The chemical problem at this site is how to grip a β-strand edge together with its uneven surroundings. Backbone amides and carbonyls need well-aligned hydrogen-bond partners, while the nearby valines, tyrosine and polar turn each offer side chains a different surface. The target was a protein containing a phage tail assembly chaperone-like domain.

Target sequence: MATVSEAIQALDPNCQFVLYGEPTSAQSFDAAFRLVVGVDDNGTAILESDPKVWQHNGITWALVDRELTNLNNAEPLKLLREERNRRIAETDWWASSDLTMSAERKTYRQALRDITKTYSSLDDVVWPDKPN

Starting binder: SENYITVDMKKGDPNTNYQMSFGPGPNDLDAPAPFSAEGVSEEVVEEIKEKIKKVIKKKKMKLSKKQEIVMVNTLAKEAIEAMKEGYEVDIID

Structure prediction before any mutation:
């Protein structure tokens, strides 16, 4: 699952910030998020705590929360693609076994290549049966 | 690329984590003086700073020299303050 810091980075790749904990609401986000606005004499970050400052720069909980949803939807698909690629790789030796790969083997590999057209997560997937 | 470091103040509880991130955007930070902390030996401060620097290197973070100094100092300050409050602090990615 994506973190709030990852969502902030996706929303604003240039943002320089600190985050306390893992906020789940606009109120907790404004309490947790601080924008880096300078450096003090001790060499540590000066942090802005007024939400109006980063909201003026286009950073709000609503946008961060939406980006969390976007990232979380992308993660299941990434995991599905990784398992699909592993299953395809298990059959790479079929290309070197005979002059012609069987119709069943070609169908299986094509079904794997197409798996993301039907499914979006490992939780929902029905894998094709692997032929001999 | 992920440009953040996490100070874990209570293992297994992300609500106690302190994270800092710098993006590649405009860098108007001054070159800071070396960080020091009251009531803690220089050896402890340097140990914490080295742990943070190791994570920065492990994550292959793209930081300017000024950004790295500020991140190391800011995270070290927060880690030391948490240690003074009795937390078992860990620097994680």
């Amino acid at each position: 699952m994506a973190t709030v810091s990852e969502a902030i980075q996706a929303l604003d790749p240039n943002c320089q910030f600190v985050l306390y904990g893992e906020p789940t609401s606009a109120q907790s986000f404004d309490a947790a998020f601080r924008l880096v606005v300078g450096v003090d004499d001790n060499g540590t970050a000066i942090l802005e705590s007024d939400p109006k400052v980063w909201q003026h720069n286009g950073i709000t909980w609503a946008l961060v929360d939406r980006e969390l949803t976007n990232l979380n939807n992308a993660e299941p698909l990434k995991l599905l693609r990784e398992e699909r690629n592993r299953r395809i790789a298990e059959t790479d030796w079929w290309a070197s076994s005979d002059l012609t790969m069987s119709a069943e083997r070609k169908t299986y590999r094509q079904a794997l290549r197409d798996i993301t057209k039907t499914y979006s997560s490992l939780d929902d997937v029905v894998w094709p049966d692997k032929p001999n | 690329s992920e440009n953040y470091i996490t100070v874990d103040m209570k293992k297994g509880d992300p609500n106690t984590n302190y994270q800092m991130s710098f993006g590649p955007g405009p860098n108007d930070l001054d070159a800071p003086a070396p960080f020091s902390a009251e009531g803690v030996s220089e050896e402890v401060v340097e140990e914490i700073k080295e742990k943070i620097k190791k994570v920065i290197k492990k994550k292959k973070m793209k930081l300017s020299k000024k950004q790295e100094i500020v991140m190391v100092n800011t995270l070290a300050k927060e880690a030391i303050e948490a240690m003074k409050e009795g937390y078992e602090v860990d620097i994680i990615d």

All structures and binding effects described here were computed, and none was measured.

At the start, the binder's second strand paired with the target's backbone from C15 to G21. Its second helix lay against the target's V39, G43 to A45 and Y20, and a binder loop reached the target's turn around N42. Each mutant was built on the incumbent, the best design up to that point, and compared with it.

The first mutant combined Q to I at position 19, M to K at 20 and P to K at 34, and appeared to impair predicted binding. No reliable complex emerged. Isoleucine could not reproduce Q19's hydrogen bond to the target's S5, and lysine put a charge where M20 had met the target's V18. Either may have mattered, whereas P34 had only grazed the target.

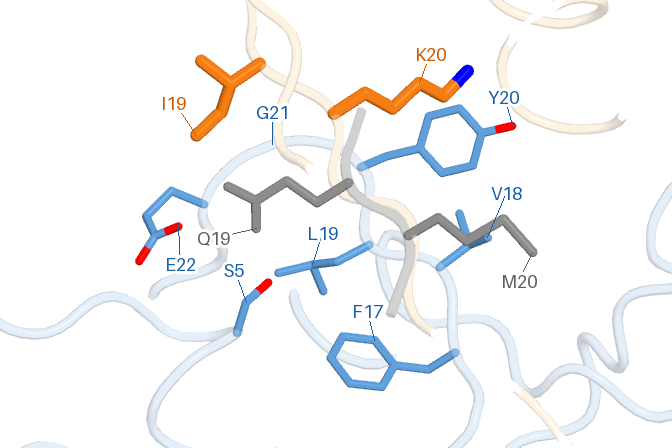
M20K and Q19I overlaid on the earlier pose near target S5, V18 and L19, with old side chains gray, new ones orange and target residues blue. Each close-up shows one of several predicted models, with close polar atoms joined by dashes; the text counts only contacts that most of the models share.

Changing S to T at position 21, L to Y at 29 and E to P at 78 left the predicted hold looser, with no dependable pose. S21 had hydrogen-bonded to the target's Q9, L29 had touched its V39, and E78 had hydrogen-bonded to its Y20. Proline cannot make that last bond and tends to disrupt helices, making it a plausible but unproven culprit.

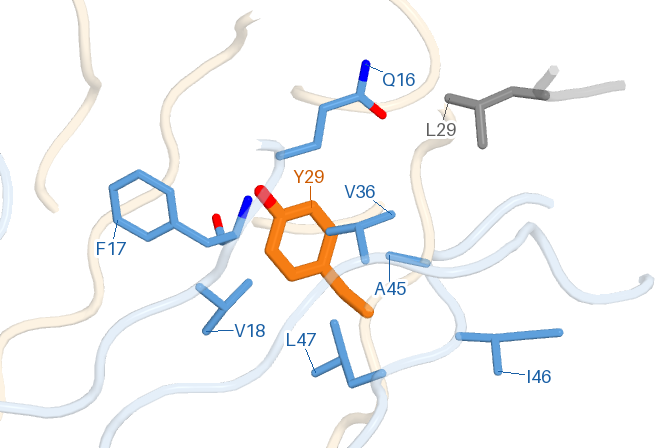
L29Y overlaid on the earlier pose, with target Q16, V18, V36 and A45.

The sequence containing S to Y at position 21, F to V at 22 and F to T at 35 bound more loosely in the model. Y21 spread over the target's Q9, C15 and F17, exchanging the hydrogen bond to Q9 for one to the P13 backbone. V22 fell short of the target's V36, and T35 traded packing on T44 for a hydrogen bond to N42. The new polar contacts perhaps failed to repay the loss of both phenyl rings.

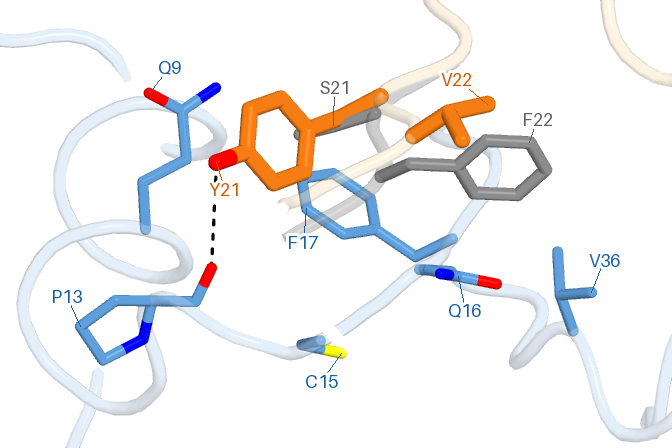
S21Y and F22V beside target Q9, P13, Q16 and F17.

With Y to F at positions 4 and 18 and F to M at 22, predicted engagement was comparable to the incumbent's, which stayed in place. The binder's F4 still lay on the target's S5 and Q9, adding E6, and F18 still covered V18 and Y20, suggesting that neither hydroxyl was essential. M22 kept the target's Q16 but lost V36.

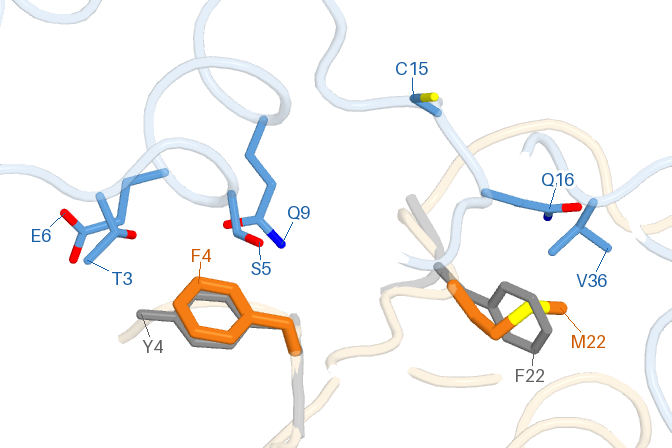
Y4F and F22M with target S5, E6, Q9, Q16 and V36.

V to L at position 70, in the binder's second helix, appeared to improve modelled binding. Valine had rested on the target's V39 and A45, and leucine kept both while also reaching T44. Its extra carbon probably filled this largely nonpolar patch better. L70 was carried forward.

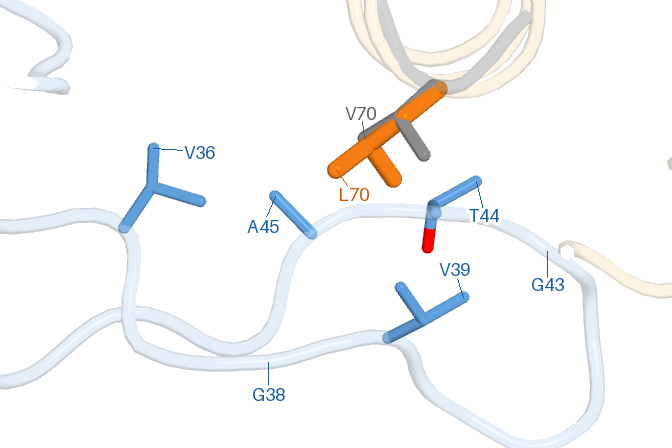
V70L among target V39, T44 and A45.

F to Q at position 35 left the computed hold far looser. This loop residue moved from the target's T44 to N42, and the binder's neighboring S36 lost its backbone hydrogen bond to N42. Small gains elsewhere did not compensate. The ring may have been steadying the loop against the target's turn.

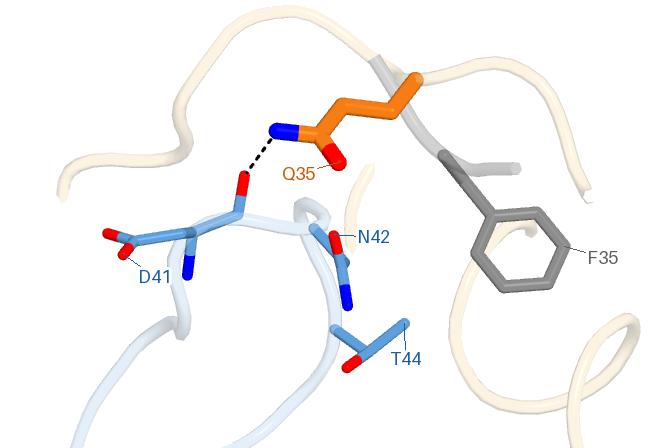
F35Q near target D41, N42 and T44.

The mutant with M to V at position 9, G to S at 23 and F to L at 35 was predicted to bind far more loosely, and its placement was uncertain. M9 had touched the target's Y20, G23 had paired with its C15, and F35 had lain on its T44. With all of these disturbed together, blame could not be assigned.

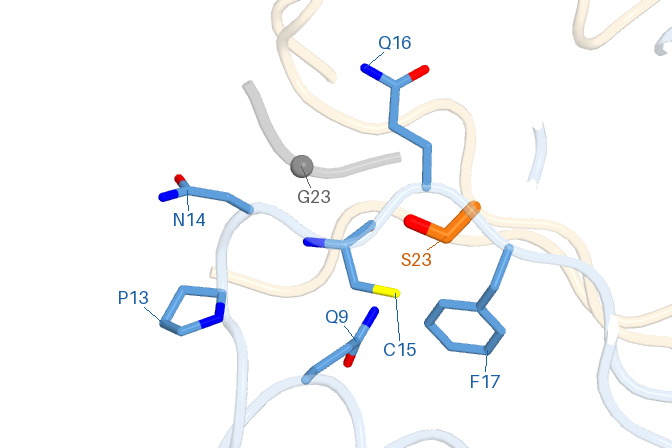
G23S overlaid on the earlier pose, alongside target P13 through F17.

F to L at position 35 on its own sharply reduced predicted engagement. Leucine only brushed the target's N42 and T44. The binder's S36 again lost its bond to N42, and its N73 stopped packing against the target's G43. Hydrophobicity alone thus seemed insufficient, and the broad, flat ring was probably what this spot needed.

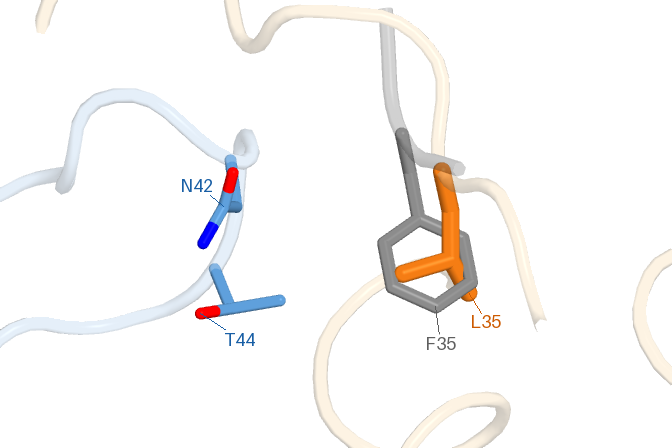
F35L next to target N42 and T44.

L to M at position 70 appeared to impair binding severely, and the prediction gave no trustworthy pose. Leucine's fit against the target's V39, T44 and A45 may depend on shape: valine was shorter, while methionine is unbranched and more flexible. Without new contacts to inspect, that remained an inference.

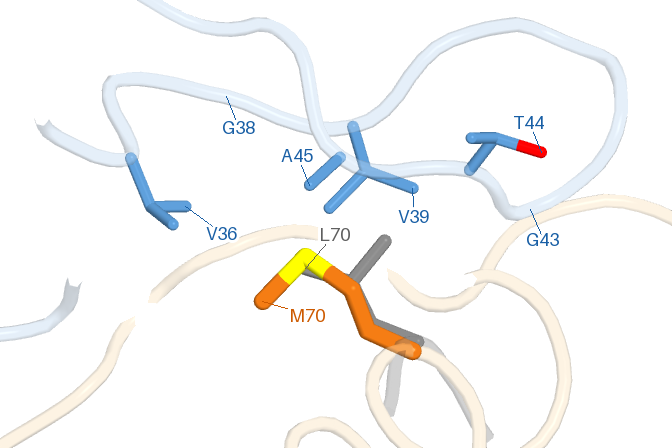
L70M with target V36, V39, T44 and A45.

K to Q at position 77, further along the same helix, loosened the predicted hold. Glutamine kept lysine's packing on the target's T44 and even added a hydrogen bond to it, so the local contacts did not explain the result. Losing a positive charge may have hurt against this acidic target, and the binder's E2 also returned to the vicinity of the target's E6.

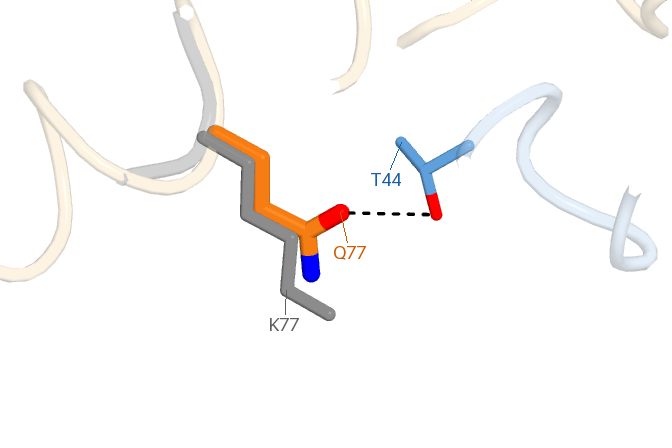
K77Q beside target T44.

The sequence with S to Q at position 21, G to V at 23 and G to L at 25 bound less tightly in the model. The binder's strand slid by two residues, so Q21 paired with the target's L19 instead of F17, and V23 with F17 instead of C15. Q21 hydrogen-bonded to the target's S5, and L25 lay on its N14 and Q16. With the whole pairing rearranged, no single mutation could be held responsible.

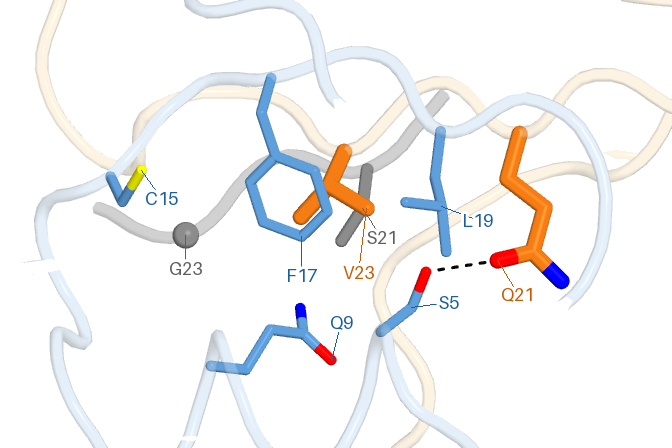
S21Q and G23V near target S5, Q9, F17 and L19, with the old binder overlaid on the new pose.

For Q to R at position 19, F to H at 22 and P to F at 24, computed engagement was greatly reduced. The strand slid here too. R19 paired with the target's G21, giving up glutamine's bonds to S5 and L19. H22 moved from the target's Q16 to V18, and F24 met Q16, where proline had only skimmed P13 and N14. A polar histidine may have been a poor partner for valine.

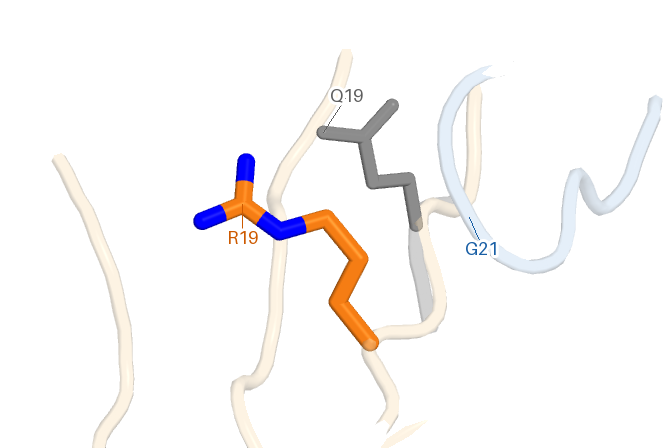
Q19R at target G21, with the old binder overlaid on the new pose.

N to L at position 17, F to L at 35 and Q to R at 67 appeared to weaken predicted binding greatly, leaving no credible pose. N17 had paired with the target's G21, and Q67 had scarcely reached its Q16. Since leucine at 35 had already been very costly alone, this said little about the other two mutations.

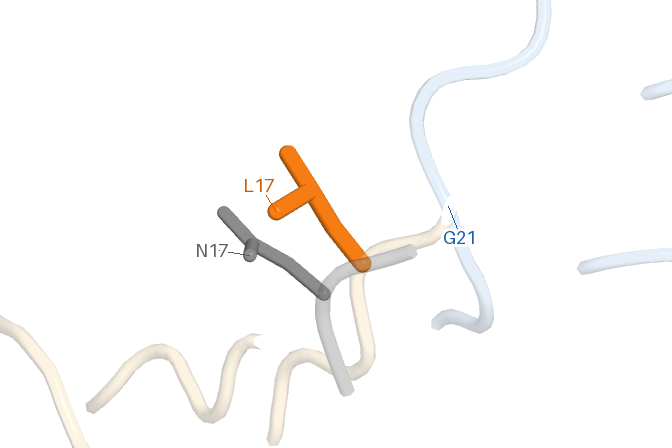
N17L near target G21.

Q to P at position 19 left the modelled hold much looser. Proline lacks the amide hydrogen used in strand pairing, and it could not replace glutamine's bond to the target's S5. The strand slid until P19 sat at the target's G21, still making a backbone hydrogen bond, while the binder's S21 lost its bond to the target's Q9.

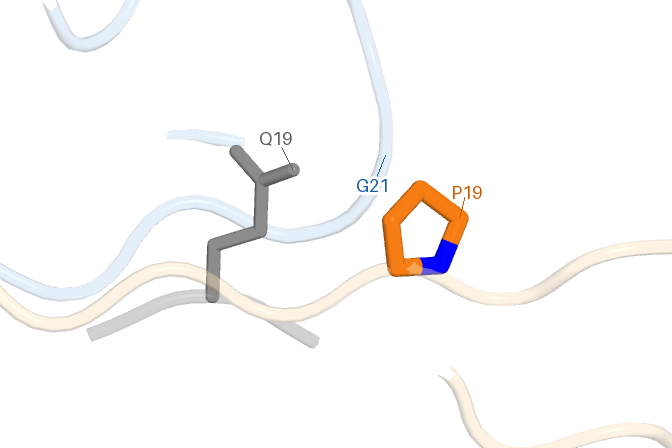
Q19P at target G21, with the old binder overlaid on the new pose.

The mutant carrying Q to N at position 19, G to A at 23 and L to Y at 29 was predicted to bind far more tightly, and became the incumbent. Its strand also slid. N19 left the target's S5 and L19 to bond with the G21 backbone through both main chain and side chain. A23 paired with and packed against the target's F17, replacing glycine's pairing with C15. Y29 extended leucine's contact with the target's G38 and V39 to V37.

Similar slides had accompanied losses, so the gain probably came from side chains that suited the new register. None was tested alone, and Y29 had also appeared in a losing combination.

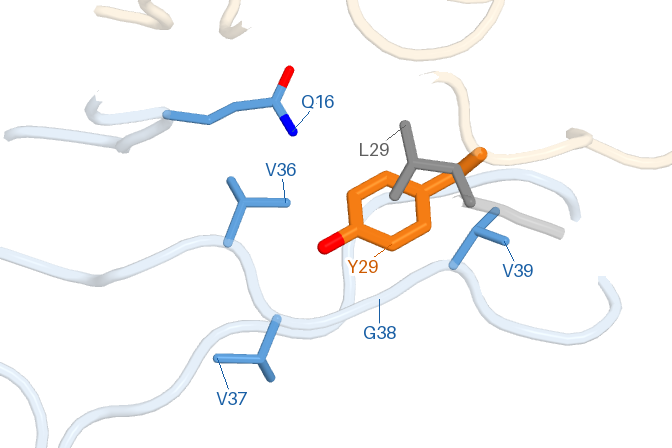
L29Y against target V37, G38 and V39.

G to R at position 25 greatly reduced predicted engagement. Glycine's backbone had hydrogen-bonded to the target's Q16, whereas arginine merely lay against N14 and Q16, and the binder's F35 lost contact with the target's N42. The loop may have needed a backbone conformation that glycine adopts most easily.

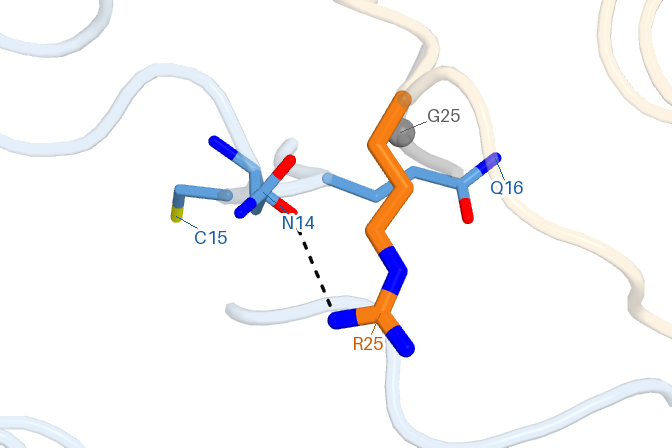
G25R beside target N14, C15 and Q16.

The best design overall therefore carried N19, A23, Y29 and L70. It was predicted to bind far better than the start, with a confidently modelled interface.

Final binder: SENYITVDMKKGDPNTNYNMSFAPGPNDYDAPAPFSAEGVSEEVVEEIKEKIKKVIKKKKMKLSKKQEILMVNTLAKEAIEAMKEGYEVDIID

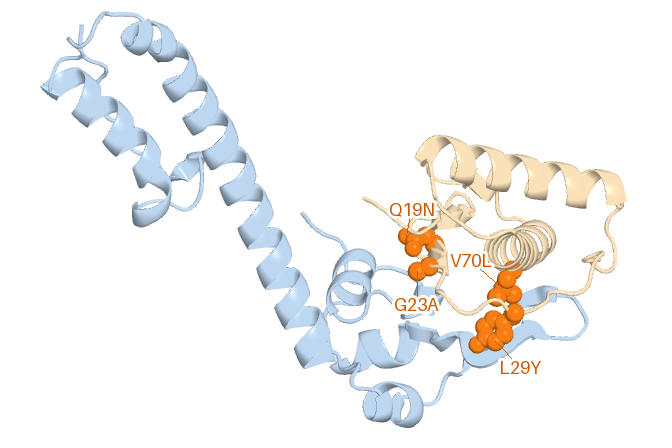
The final complex, with the target pale blue, the binder pale orange and side chains that differ from the start shown as orange spheres.

For this target, the predictions favored a binder strand paired along the target's F17, L19 and G21, with a short amide at binder position 19 and alanine at 23. Those came as a package with tyrosine at 29, over the target's V37 to V39. Between them, the binder's M20 and F22 covered the target's V18 with nonpolar side chains.

The clearest individual preferences in the binder were leucine at 70 against the target's V39, T44 and A45, phenylalanine at 35 against its N42 and T44, glycine at 25 and lysine at 77. The binder's N73, T74 and E78 supplied hydrogen bonds to the target's G43, A45 and Y20, though none was tested alone. The predictions argued against proline at 19, arginine at 25, methionine at 70, glutamine at 77 and removing the ring at 35.